# A minibinder against an Asgard Roadblock/LAMTOR2 protein

The binder covers two neighboring surfaces of its target, a Roadblock/LAMTOR2 domain-containing protein from the Asgard group. One is a strand near the target's N-terminus. The other is a pair of helices, where hydrophobic side chains lie among charged ones.

Target sequence: MSKISIIPLKEKKLLIDPNIGGQITLSESVDTQFKKECNVLHALNPGVESVIVIEPSGLLVLKWSSGEVDSEFTSSYVREFLSLIKMTTNHYALGDPVGVMLEGKNGFFLVFNTEDKNSIIILIKEETSRSTLRYRLMKDFAGRVEKLLSEF

Starting binder, 89 residues: DKELKVELGDQVIEFLAASVEDPDTGEQELVIMVFIYDKDQEGDIDQGFWVEVVVDEDGDINIFIDDDITLTEDQLQAILAAVQQLINQ

This is the structural model for those sequences.
């Protein structure tokens, strides 16, 4: 007989990453939870190759990749790119950028900016659907990462 | 990866499912992301809400939602029916 439980999302991290031998430091818990969320995202979207989180300074805070991909994003390149996007949106009075989607011939480069000004960057290669549902899934994932970081 | 779309009155419920292996135990879980939105707001990226459903190897169903969201009985039954359909595939 199957058991059915409705669990507040904020309590999910306790079920996925229980304490062992006392308390786990918050930073260790954040990294573990981030990688589990990335594994789910990748399972739902196999084309996802890399997820990185960059703070406003350009410092890389969290990273995940699906294989032997060396994370070659340097904080300087991504920081300069995000700076140009912000200048552009401000020049046209669009407000601070909340997201960026670059579509290349073979994939997508997605950026989601959090309220705390972190940038969550998702690199997707090959055959990713342009469906609204999958973009909303990536946005939901970014929100989960944002919530995880705010509790740190 | 499996997709399903169901209508419930003036709402739409979409499902994205994949099997995920727990790296510590090797156990397989079925993760189902559920998106619920009003039909007249399909193009509005800021509308709707997500529910995450995890089905473990024992068949136990864990439904994760934000604190400020309460599923109606009809929404819950539609989700459980779709989950059973996705398990059976």

The binder's fifth strand pairs with the target's strand along K3 to L9, while the face of its sheet rests on the target's V40, A43, L44, L133 and L137. All structures and outcomes here are predictions of the interface, and none has been tested by experiment. Each variant is compared with the reference, the best design up to that point. Swaps always refer to binder residues.

## The sheet and its edge

Q: What does E14L+E42H do to the starting design?

A: The pair is computed to be strongly unfavorable, and no reliable pose emerges. In the reference, the binder's E14 on strand 2 lies against the target's L133, while E42 sits in a loop with no lasting target contact. Leucine might seem a natural partner for L133, but the swaps also remove two negative charges from a binder facing several basic residues. Neither swap can be blamed individually, and both are dropped.

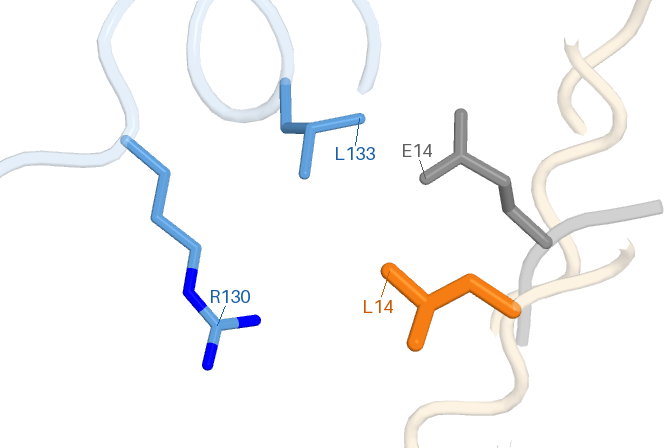
E14L near the target's R130 and L133, with the old side chain in gray, the new one in orange and target residues in blue. The close-ups each come from a single predicted structure, whose polar contacts are dashed; the text goes by what most predictions agree on, which may be fewer bonds.

Q: How does E52R, on strand 4, fare?

A: It is computed to be strongly unfavorable. The binder's E52 forms salt bridges with the target's K12 and R144, whereas the arginine variant cannot be placed with confidence. In this background, putting a positive charge beside two others probably costs more than it returns. The reference is unchanged.

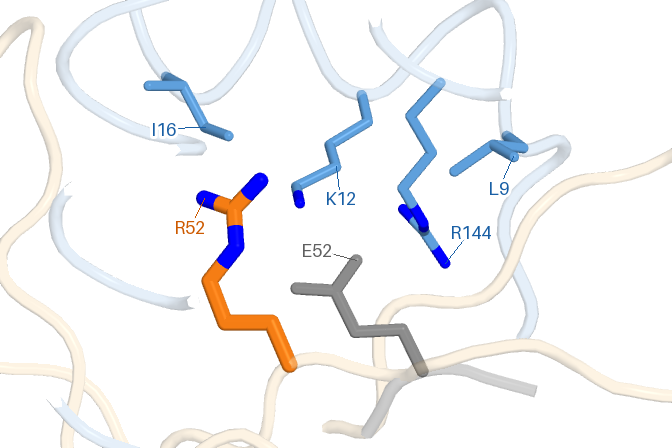
E52R laid onto the earlier design's pose, with the target's L9, K12, I16 and R144.

Q: What happens with I61H, on strand 5?

A: This swap is computed to be highly unfavorable and is discarded. The binder's I61 makes backbone hydrogen bonds with the target's K3 and S5, and its side chain rests on the target's I4. With histidine, the model finds no dependable binding arrangement. A polar ring is likely a poor substitute for a hydrophobic chain where the two strands meet.

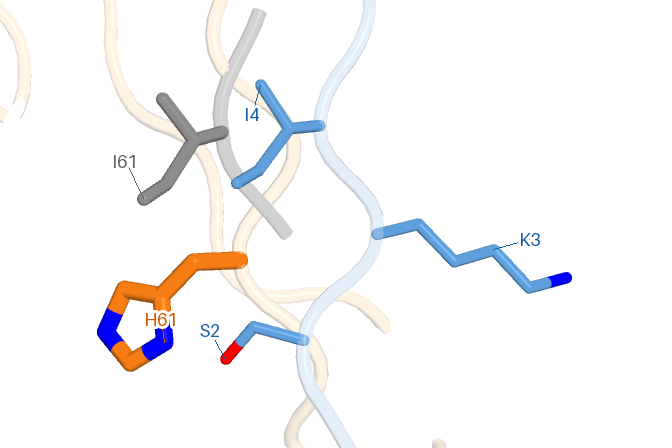
I61H laid onto the earlier design's pose, with the target's S2, K3 and I4.

## Strand 3 and the paired strands

Q: What is the effect of Y37K?

A: Y37K is computed to be unfavorable. The binder's Y37, on strand 3, only grazes the target's R136, and lysine brings a like charge close to that arginine. Elsewhere, the binder's E14 and L16 lose the target's L133, and its M33 loses L137. New contacts link binder E21, P23 and E29 to target N39, K35 and K12, respectively. Repulsion may shift the sheet away from its hydrophobic seat, and the swap is not kept.

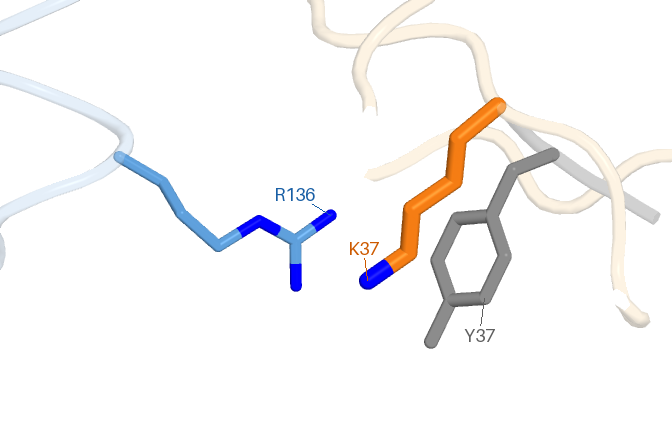
Y37K beside the target's R136.

Q: And M33Q+F64E?

A: Together they are computed to be very unfavorable, leaving the pose uncertain. In the reference, the binder's M33 on strand 3 touches the target's L137, and F64 on strand 5 lies across the target's I7, L9 and K12. Both swaps put polar groups into largely hydrophobic contacts, which plausibly explains the result, though their shares cannot be separated. Neither is retained.

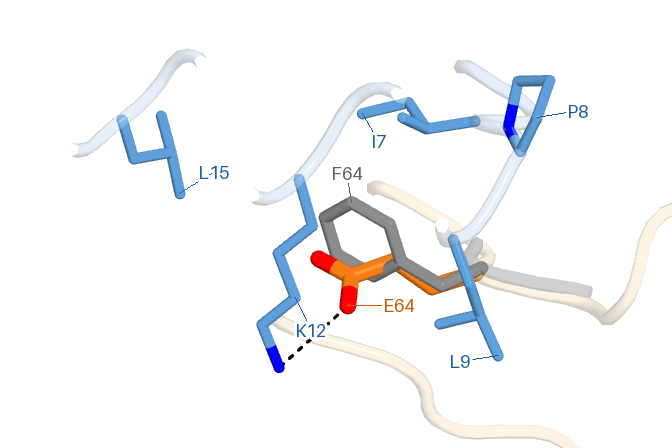
F64E with the target's I7, P8, L9, K12 and L15.

Q: What comes of Y37P?

A: Y37P is computed to be favorable and becomes the new reference. Tyrosine's light touch on the target's R136 disappears, and proline makes no consistent target contact. The binder also loses a backbone hydrogen bond from D44 to the target's R136, along with the packing of I45 on the target's Y135 and of E52 on its K12. These contacts do not explain the gain. Proline restricts the backbone and, unlike lysine, adds no charge, so it may help by shaping the binder locally.

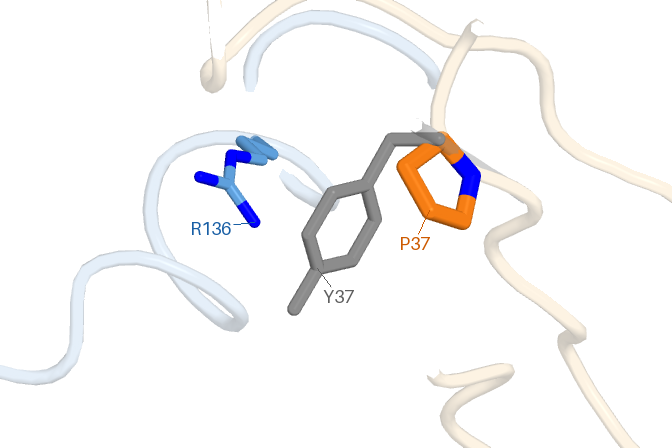
Y37P beside the target's R136.

## A loop and the face over the helices

Q: How does E57K compare with the reference, which now carries Y37P?

A: It is computed to be neutral. Neither glutamate nor lysine at this loop position stays in touch with the target, which probably explains why reversing the charge matters so little. The binder's V20 picks up a contact with the target's N39, but the reference stands.

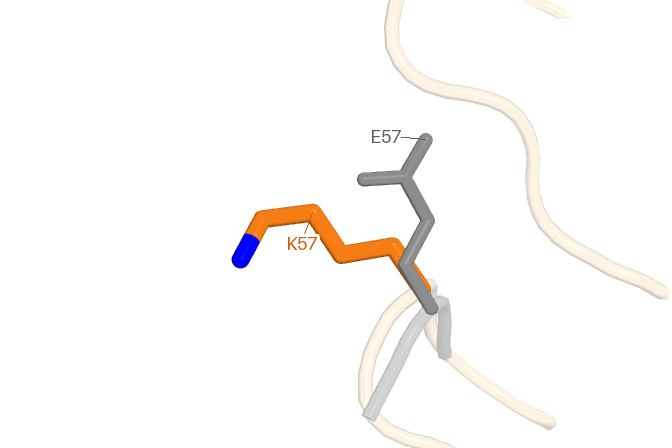
E57K, with no target residue close enough to be drawn.

Q: What does E14Q do?

A: The computed outcome is essentially unchanged. Glutamine rests on the target's L133 just as glutamate does, and the binder's V20 again reaches the target's N39. The negative charge at position 14 thus appears dispensable when a polar side chain of similar shape replaces it. E14 stays in the reference.

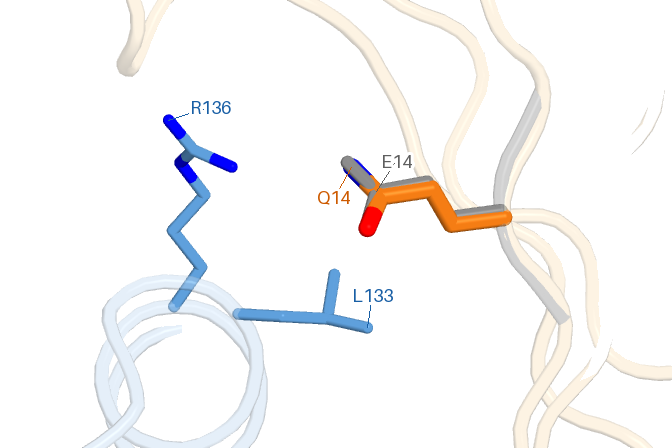
E14Q with the target's L133 and R136.

Q: How does V31L, on strand 3, turn out?

A: The swap is computed to be unfavorable and is set aside. Valine sits against the target's V40, but leucine meets the target's L44 instead. The binder's L16 also moves from the target's L133 to L44. The larger side chain seems to disturb how the sheet fits across the two helices, even though it is still hydrophobic.

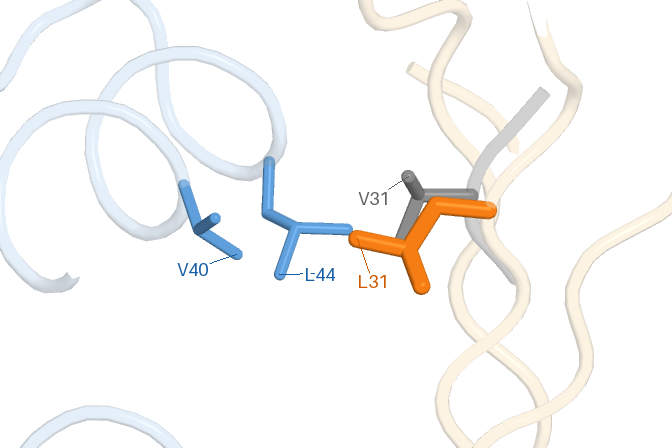
V31L with the target's V40 and L44.

Q: What follows from I61M?

A: I61M is computed to be neutral, so isoleucine remains. Methionine keeps the backbone hydrogen bonds with the target's K3 and S5 and the packing on its I4, although the binder's D60 stops packing against K3. Taken with the histidine result, this suggests that position 61 needs a hydrophobic side chain but allows some freedom of shape.

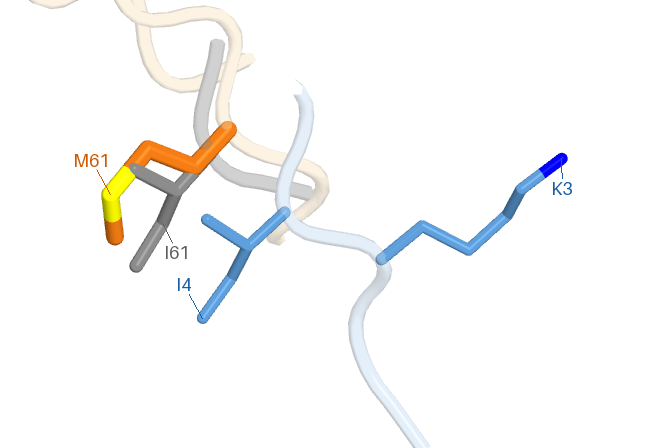
I61M with the target's K3 and I4.

Q: What about V31A?

A: It is computed to be strongly unfavorable. Alanine still touches the target's V40, and the binder's V20 gains the target's N39 while F64 loses the target's L9. These modest changes hardly account for so large a drop. Alanine fills less space and suits strands less well than valine, and since leucine also fares worse, valine's size and branching may both matter. V31 is kept.

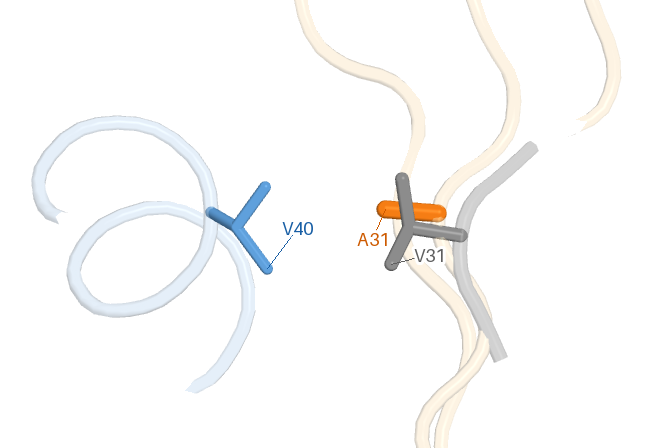
V31A beside the target's V40.

Q: How does the design respond to L16N, on strand 2?

A: The response is computed to be sharply unfavorable, with no trustworthy model of the complex. In the reference, the binder's L16 lies against the target's L133. Asparagine is polar and would probably be buried there without good hydrogen-bond partners. Leucine stays.

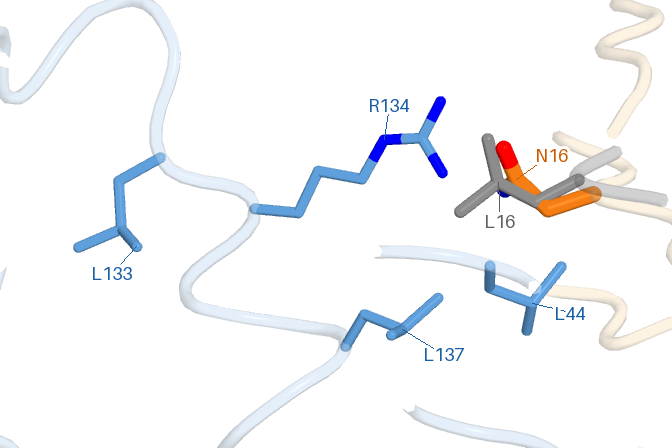
L16N with the target's L44, L133, R134 and L137.

Q: What is the result of V20A, on the same strand?

A: V20A is computed to be unfavorable and is not adopted. Valine contacts the target's V40 and A43, whereas alanine only brushes A43. The binder's F64 also loses the target's L9. A single methyl group is apparently too small to cover this part of the helix.

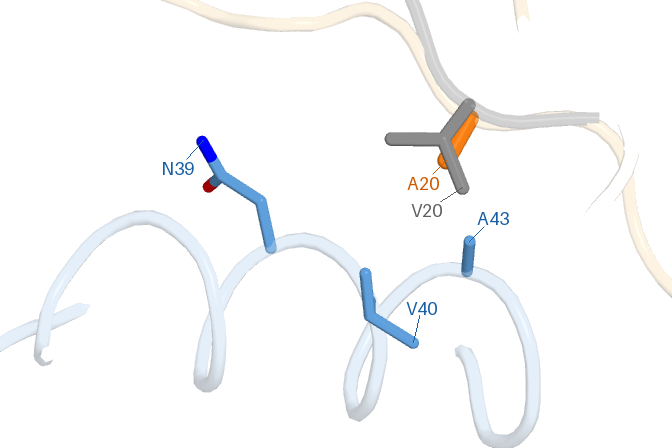
V20A with the target's N39, V40 and A43.

## The charged rim

Q: What does D1S do at the binder's N-terminus?

A: It is computed to be favorable and joins Y37P in the reference. Aspartate forms a salt bridge with the target's R134. Serine hydrogen-bonds to that arginine instead, and it also packs against the target's L44 and bonds to its backbone. The binder's M33 loses contact with L44. A small, uncharged polar residue may fit better where a charged side chain borders a hydrophobic patch.

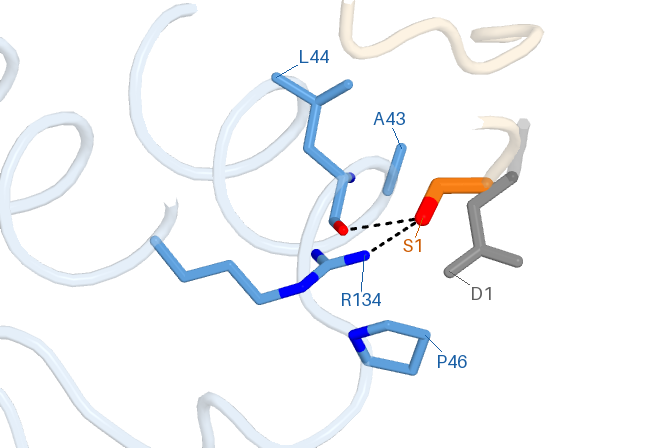
D1S with the target's A43, L44, P46 and R134.

Q: What happens when I45P+E52R is added?

A: The combination is computed to be favorable and is carried forward. In this reference, the binder's loop residue I45 has no persistent target contact, while P45 makes a backbone hydrogen bond to the target's R136. E52 bridges to the target's K12 and R144 but lies near its acidic E37. R52 instead forms a salt bridge with E37 and packs against R144 despite their like charges. The binder's F64 loses the target's K12, and D67 loses its salt bridge to the target's K10.

Position 52 sits among charges of both signs, so either charge can find a partner. E52R alone was strongly unfavorable in the starting design, but here it comes with I45P, Y37P and D1S. Its effect may depend on that context, and neither new swap can be credited alone.

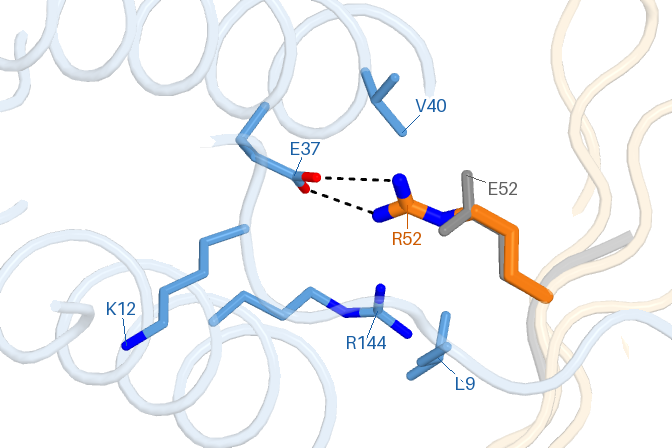
E52R with the target's L9, K12, E37, V40 and R144.

## What this target wants

The best design carries D1S+Y37P+I45P+E52R. It is computed to be far more favorable than the start, with a confidently predicted interface.

Final binder: SKELKVELGDQVIEFLAASVEDPDTGEQELVIMVFIPDKDQEGDPDQGFWVRVVVDEDGDINIFIDDDITLTEDQLQAILAAVQQLINQ

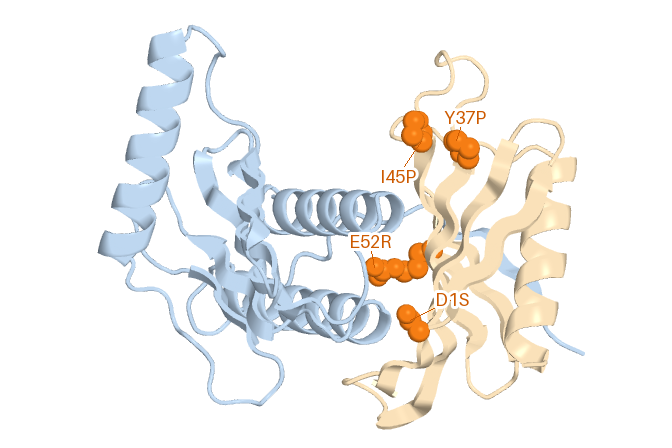
The final complex, with the target in pale blue, the binder in pale orange and side chains that differ from the start as orange spheres.

The predictions favor a binder that pairs its backbone with the target's N-terminal strand through positions 61, 63 and 65, with isoleucine or methionine at 61. Over the helices they favor hydrophobic side chains of matching size: leucine at 16 and valine at 20 and 31. The best design also keeps F35 and W50 against the target's L133 and R136, though neither was varied, and retains M33 and F64, which were changed only together.

At the rim, the predictions favor serine at binder position 1 and proline at 37, with P45 and R52 supported only as a pair in that background. Glutamine at 14 and lysine at 57 are tolerated. They argue against polar residues in the hydrophobic contacts, shrinking V20, resizing V31, placing lysine beside the target's R136, and reversing the charge at 52 on its own in the starting design.